# Designing a nanobody against a helix-turn-helix transcriptional regulator

Target, a helix-turn-helix transcriptional regulator: MPIIVDIDVMLAKRKMPVGVLAEKVGITPANLAVLKNGRAKAVRFTTLEALCEVLECQPGDLLRWESADRSHTATPSAGGPHPAVPSTQPTPLES

Starting nanobody (VHH): QVQLQESGGGLVMTGGSLRLSCAVSGRTSSLVIVAWFRQAPGKEREFVSGMNIAVGSTYSADSVKDRFTISRDKTKNTVYLQMNSLKPEDTAVYYCAARLPGLGPDRRRDSDYLYWGQGTQVTVSS

A model of the two together, with the target as the first chain:
């Protein structure tokens, strides 16, 4: 299950043409298309920061992860269980 | 590369109104935040009001948020500061400034603004 990229959702919410976003962020329209269509292998944190600032959103508005395996709810006790599900560590995000 | 030119300053009585203009020219397609700062004699430069010109959201210092409104004319690349109910403590040189994206969430920090105008004087008399 790949990382899901919701840049198109934010473009629609802001009524922003994709070309304007590319110019404001400082990346080519081709690179933005690769990213927004879910085909990018990476995004720089500086690019992610610029996207969030231009669109006025959080990284979680742009990127999601879903796993089919996370639908499993039962885990048998068999020697050495996984560490507990990662704690929810709320990070105060300024807006 | 980017030029900012303020205009519209002047002398006004307490309670009066004034509209400042900031004409933005040059390579403007990469600008995201345009803001107004002011500096009174002997004081530190302080944030007044700003706009994310990509989406139109605005934000203002608490001391002016009920009296000052920032707006933009997209066709003229001009940002305005409408100042109503002016007080003597609003007397200052007003600067227009702009910044690129990616410098963090603090849109009020003047050191993050790369481009500055020369300023326009606003004087509010009693």
């Amino acid at each position: 299950m790949p990382i899901i990229v919701d840049i198109d959702v934010m473009l629609a919410k802001r009524k922003m043409p994709v070309g304007v976003l590319a110019e404001k962020v400082g990346i080519t329209p081709a690179n933005l298309a690769v990213l927004k269509n879910g085909r990018a292998k990476a995004v720089r944190f500086t690019t992610l920061e610029a996207l969030c600032e231009v669109l006025e959103c959080q990284p979680g508005d742009l990127l999601r992860w879903e796993s089919a395996d996370r639908s499993h709810t039962a885990t048998p006790s068999a020697g050495g269980p996984h560490p507990a599900v990662p704690s929810t560590q709320p990070t105060p995000l300024e807006s | 590369q980017v030029q900012l030119q303020e205009s519209g300053g002047g002398l006004v009585m307490t309670g009066g109104s004034l509209r400042l203009s900031c004409a933005v020219s040059g390579r403007t397609s990469s600008l995201v935040i345009v803001a107004w700062f002011r500096q009174a004699p002997g004081k530190e430069r302080e944030f007044v009001s700003g706009m994310n010109i990509a989406v139109g959201s605005t934000y203002s210092a608490d001391s002016v948020k009920d009296r000052f409104t920032i707006s933009r004319d997209k066709t003229k690349n001009t940002v305005y500061l409408q100042m109503n109910s002016l007080k003597p403590e609003d007397t200052a040189v007003y600067y227009c400034a702009a910044r690129l994206p990616g410098l963090g969430p603090d849109r009020r920090r003047d050191s993050d603004y790369l481009y500055w105008g020369q300023g326009t004087q606003v004087t509010v008399s009693s």

The target site comprised helical residues Arg14, Val20, Glu23, Lys24, Val25, Ala50, Glu53, Val54 and Leu55, with loop residues Met16 and Glu56. The nanobody's CDR1 lay against Lys24, CDR2 against Arg14 and Glu56, and CDR3 mainly along Ala50, Glu53 and Val54. Numbering is sequential along each chain, rather than by an antibody scheme.

All structures and changes in binding were computed, and none was checked by experiment. Each design was made from the best so far, the incumbent, and compared with it. Replacements are always in the binder.

## Design 1

Val55 in CDR2, which packed against the target's Arg14 and Glu56, was changed to Ile. The predicted stability of the complex was essentially unchanged, and the starting design remained the incumbent. Isoleucine touched the same residues, so its extra carbon apparently reached nothing useful.

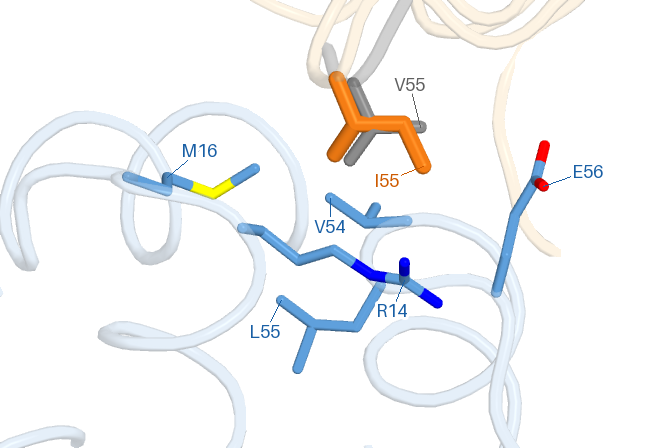
Val55 to Ile near target Arg14, Met16 and Glu56, with the old side chain gray, the new one orange and target residues blue. Each close-up shows one of several predicted models, with close polar atoms joined by dashes; the text goes by what most predictions agree on, which may be fewer bonds.

## Design 2

CDR3 received two replacements, Pro101 to Val and Leu103 to His. The proline rested on target Ala50 and Val54, while the leucine grazed Glu49 and Glu53. Together they were predicted to stabilize the complex, and this design became the incumbent.

Val101 kept the same hydrophobic partners, and His103 only brushed Glu53. Binder Val32 shifted its packing from Lys24 to Glu53, and binder Gly104 lost a backbone hydrogen bond to Glu49. Removing proline's constraint may have let the loop settle differently, but the contacts do not clearly explain the gain, and neither replacement can be credited alone.

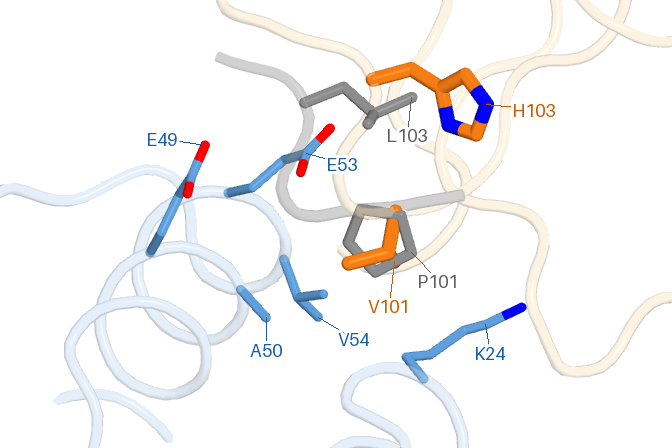
Pro101 to Val and Leu103 to His beside target Glu49, Ala50, Glu53 and Val54.

## Design 3

In CDR2, Asn52 to His was combined with Ile53 to Glu. The asparagine hydrogen-bonded to target Glu56 and the backbone of target Glu53; the isoleucine scarcely reached Lys24. Strong destabilization was predicted, and the incumbent stayed. No reliable binding arrangement emerged. A histidine ring may not reproduce the amide's hydrogen bonds, though the added charge could also be responsible.

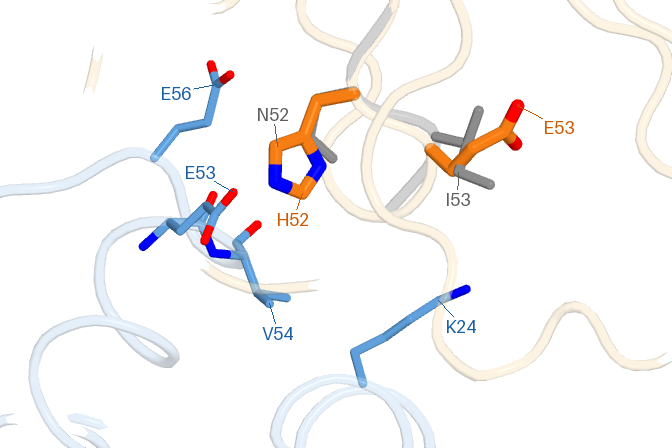
Asn52 to His and Ile53 to Glu, overlaid on the incumbent's pose near target Lys24, Glu53 and Glu56.

## Design 4

Val55, then packed against target Arg14, Leu55 and Glu56, was changed to Phe. This replacement was predicted to stabilize the complex greatly and was carried forward.

The ring kept those partners and also reached Met16. Binder Ala54 gained packing on Met16 and binder Arg107 on Glu56, although Asn52 lost its hydrogen bond to the target's Glu53 backbone. A broad, flat ring probably covered the methionine and the hydrocarbon parts of the charged side chains better than valine or isoleucine could.

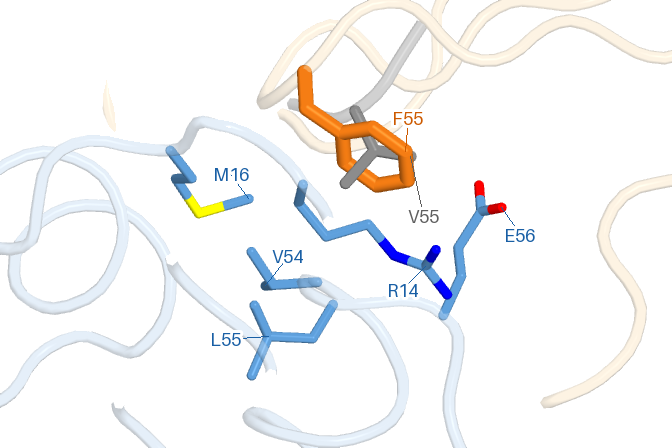
Val55 to Phe among target Arg14, Met16, Leu55 and Glu56.

## Design 5

Phe55 to Trp was paired with Ser57 to Tyr. The phenylalanine covered the patch around target Arg14 and Met16, and the serine hydrogen-bonded to Glu56. The pair was predicted to destabilize the complex severely and was dropped. The binder could not be placed with confidence, perhaps because one or both larger rings crowded CDR2.

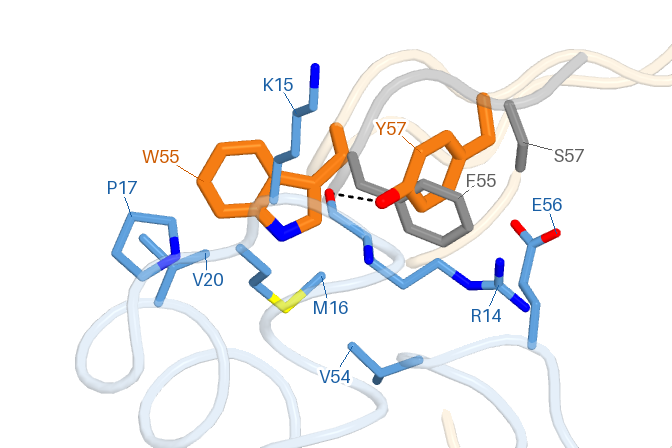
Phe55 to Trp and Ser57 to Tyr near target Arg14, Met16 and Glu56.

## Design 6

Val32 to Phe in CDR1 accompanied Val101 to Asp in CDR3. These valines packed on target Val54 and Ala50, respectively. The calculation indicated a much less stable complex with no dependable pose, so the incumbent was kept. The ring may have been too large, or the aspartate ill suited to a nonpolar surface beside target Glu53.

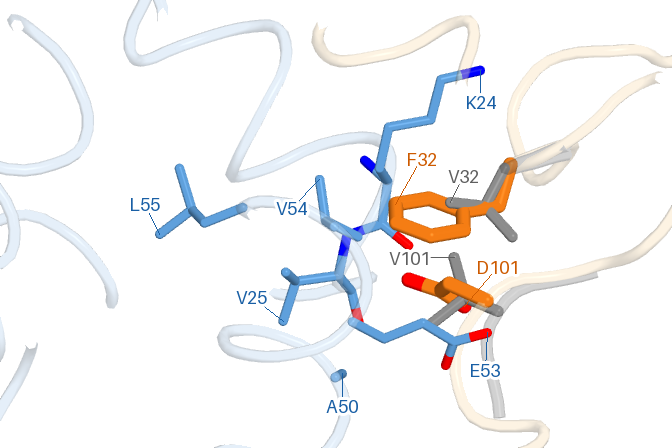
Val32 to Phe and Val101 to Asp, superimposed on the incumbent's pose near target Ala50, Glu53 and Val54.

## Design 7

Arg107 in CDR3, which packed against target Glu56 and formed a salt bridge with it, was changed to Phe. Marked destabilization was predicted, leaving the incumbent in place. Phenylalanine made no persistent target contact, and a new backbone hydrogen bond from binder Gly104 to Glu53 did not compensate. The lost charge pairing was the likely cause.

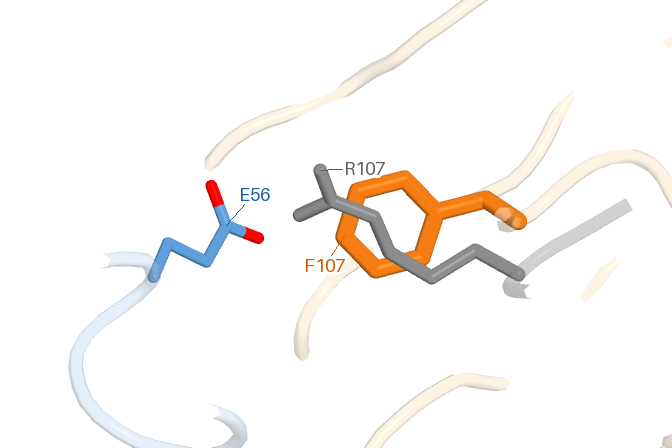
Arg107 to Phe beside target Glu56.

## Design 8

Arg99 in CDR3, the salt-bridge partner of target Glu53, was changed to Leu. This was predicted to destabilize the complex sharply and was not retained. The binding geometry became uncertain. Leucine has neither arginine's charge nor its reach, suggesting that the salt bridge helped anchor the loop.

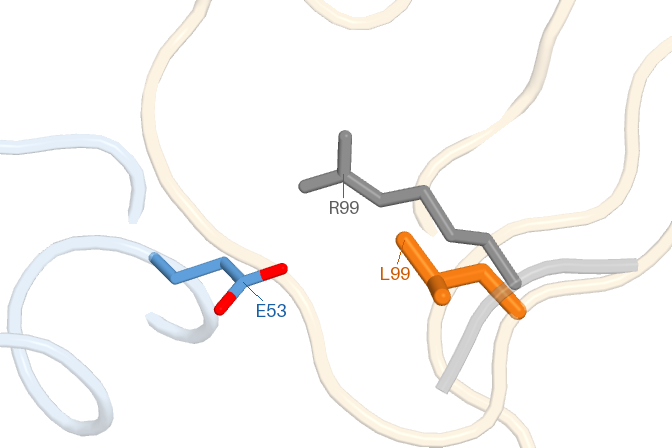
Arg99 to Leu, placed on the incumbent's pose beside target Glu53.

## Design 9

Ser29 to Thr was combined with Val101 to Thr. The serine touched target Glu23 and made a backbone hydrogen bond with Lys24; the valine lay on Ala50. The complex was predicted to be far less stable, and the incumbent stood. No convincing pose was found. Threonine resembles valine in shape, so its polarity may have mattered at 101, but its added branch at 29 could equally have disturbed CDR1.

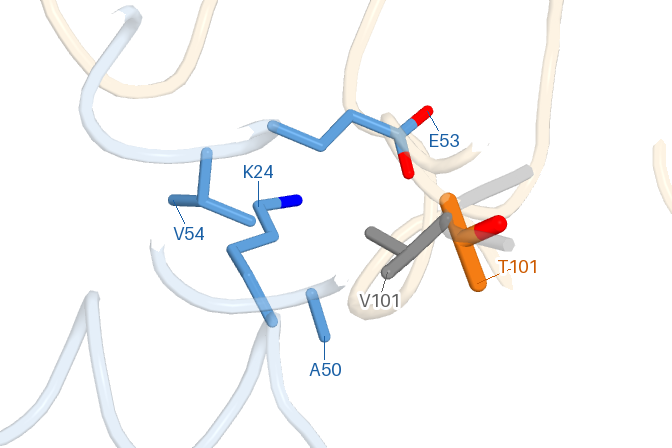
Val101 to Thr, overlaid on the incumbent's pose near target Ala50, Glu53 and Val54.

## Design 10

The replacements were Leu31 to Glu and Val101 to Gln. Leu31 hydrogen-bonded through the backbone to target Lys24, while Val101 packed on Ala50. Large predicted destabilization ruled the pair out, and the binder's position was unresolved. Glutamine may have suited the nonpolar contact poorly, or losing leucine may have unsettled CDR1.

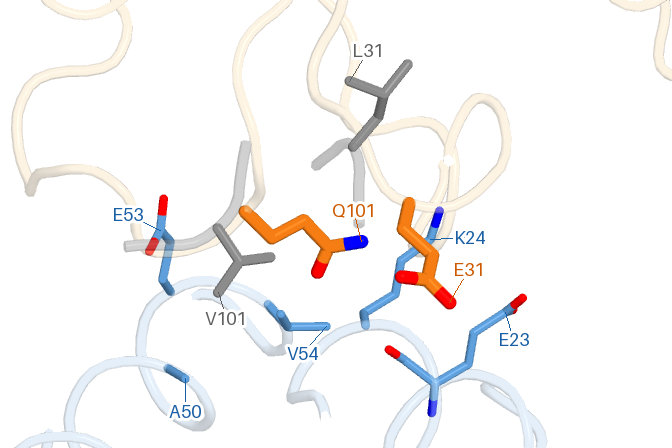
Leu31 to Glu and Val101 to Gln, laid onto the incumbent's pose near target Lys24, Ala50 and Glu53.

## Design 11

Ala54 in CDR2, which packed against target Met16, was changed to Thr. Even this small addition was predicted to destabilize the complex greatly, and alanine was retained. Without a trustworthy pose, the cause remained uncertain, but a branched side chain may have fitted poorly so close to the methionine.

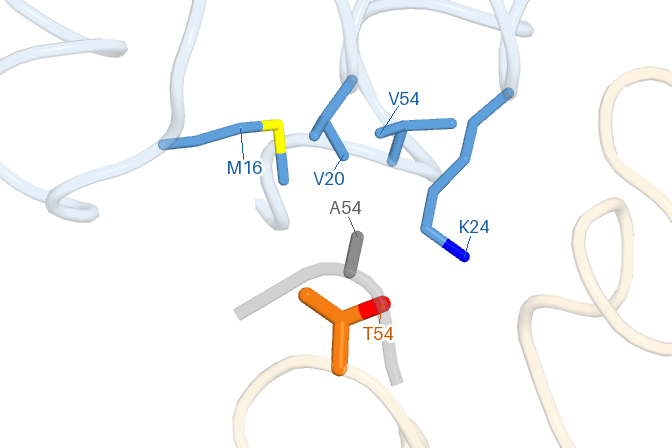
Ala54 to Thr near target Met16, Val20, Lys24 and Val54.

## Design 12

Ser57 to Lys was paired with Leu100 to Glu. The serine hydrogen-bonded to target Glu56, and the leucine made only glancing contact with Glu53. The pair was predicted to stabilize the complex, giving a new incumbent.

Lys57 formed a salt bridge with Glu56, while Glu100 remained peripheral. Among the binder's backbone hydrogen bonds, Gly104 gained one to Glu53 and Thr28 lost one to Lys24. The new charge pairing plausibly explained the gain, although the lysine was not tested alone.

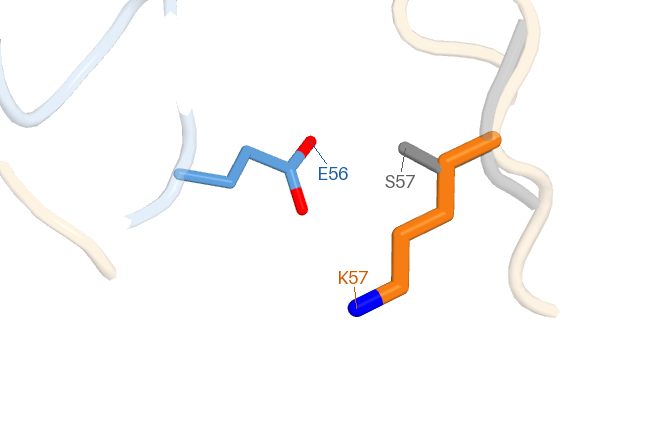
Ser57 to Lys beside target Glu56.

## Design 13

Leu31 to Arg accompanied Gly104 to Asp. The original residues made backbone hydrogen bonds with target Lys24 and Glu53, respectively. A much destabilized complex was predicted, so neither replacement was kept. No well-defined pose resulted. Each replacement put a charge near a like charge on the target, and losing glycine may also have strained CDR3.

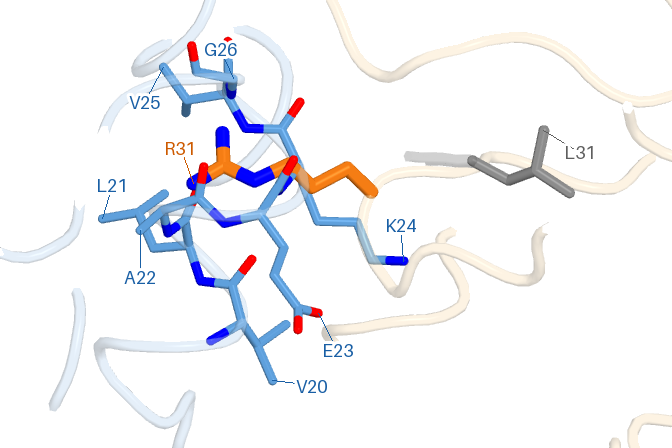
Leu31 to Arg, superimposed on the incumbent's pose near target Glu23, Lys24 and Val25.

## Design 14

Phe55, packed against target Arg14, Met16 and Glu56, was changed to Glu. The replacement was predicted to destabilize the complex heavily, and the incumbent remained.

Glutamate touched the same residues and even formed a salt bridge with Arg14. Backbone hydrogen bonds returned elsewhere, but binder Ala54 lost its packing on Met16, and Arg107 its packing on Glu56. The salt bridge probably could not repay the loss of nonpolar surface and the placement of a negative charge beside target Glu56.

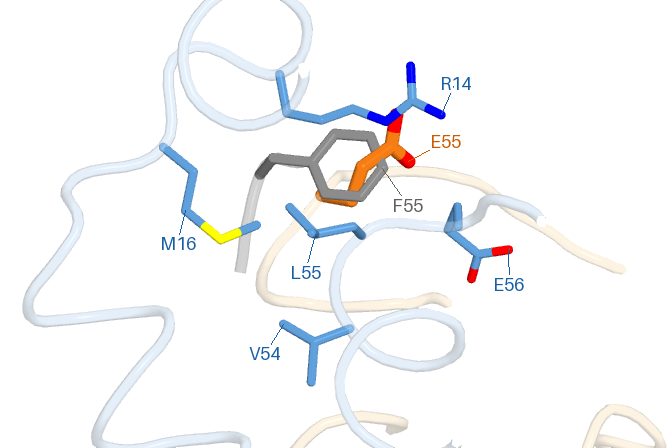
Phe55 to Glu among target Arg14, Met16 and Glu56.

## Design 15

Ala54 to Val was combined with Arg99 to Lys. The alanine touched target Met16, and the arginine formed a salt bridge with Glu53. The prediction was a steep fall in stability, and the design was set aside.

The new valine reached target Lys24 and Val54 as well as Met16. Lys99, however, scarcely met Glu53, and binder His103 and Gly104 lost their backbone hydrogen bonds to that glutamate. Positive charge alone apparently did not preserve the salt bridge, though branching at 54 may also have hurt, as suspected for threonine.

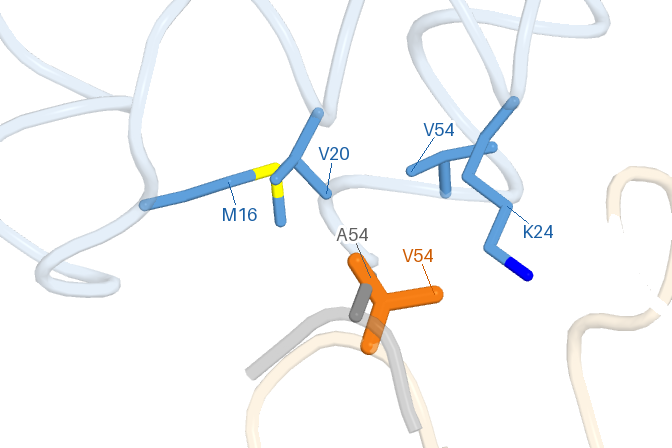
Ala54 to Val near target Met16, Val20, Lys24 and Val54.

## Design 16

Phe55 to Met was paired with Gly102 to Ser. The ring packed on target Arg14, Met16 and Glu56, and the glycine backbone hydrogen-bonded to Glu53. These replacements were predicted to destabilize the complex strongly and were discarded. The pose was too uncertain to interpret. Flexible methionine may have substituted poorly for a ring, or serine may have distorted CDR3.

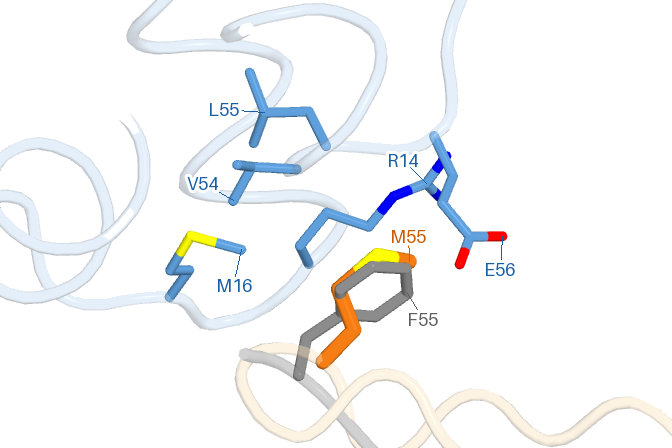
Phe55 to Met, overlaid on the incumbent's pose near target Arg14, Met16 and Glu56.

## What the target wants from a binder

Design 12 was the best overall, carrying Val55 to Phe, Ser57 to Lys, Leu100 to Glu, Pro101 to Val and Leu103 to His. Its interface was modelled confidently, and its complex was predicted to be far more stable than the starting one.

Final sequence: QVQLQESGGGLVMTGGSLRLSCAVSGRTSSLVIVAWFRQAPGKEREFVSGMNIAFGKTYSADSVKDRFTISRDKTKNTVYLQMNSLKPEDTAVYYCAAREVGHGPDRRRDSDYLYWGQGTQVTVSS

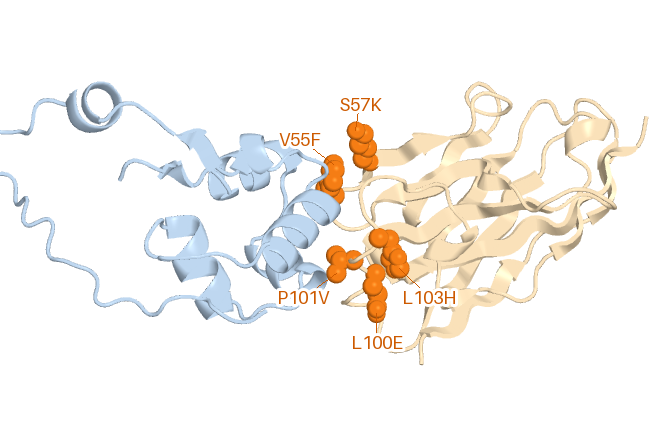
The final complex, with the target pale blue, the binder pale orange and side chains differing from the start as orange spheres.

The predictions favored phenylalanine at binder position 55, covering target Arg14 and Met16, with a small alanine beside it at 54. They also favored positive partners for the target's glutamates: Arg99 for Glu53, and Arg107 and probably Lys57 for Glu56, which also received hydrogen bonds from binder Asn52 and Tyr59.

Compact nonpolar residues at binder positions 32 and 101 suited target Val54 and Ala50. Backbone hydrogen bonds completed the interface, linking binder Ser29 and Leu31 to Lys24, and Gly102, His103 and Gly104 to Glu53.

Single replacements argued most clearly against removing either arginine, putting glutamate at 55 or putting threonine at 54. Paired replacements argued more tentatively against polar residues at 101, charges at 31, bulkier rings in CDR2 and replacing the glycines at 102 and 104.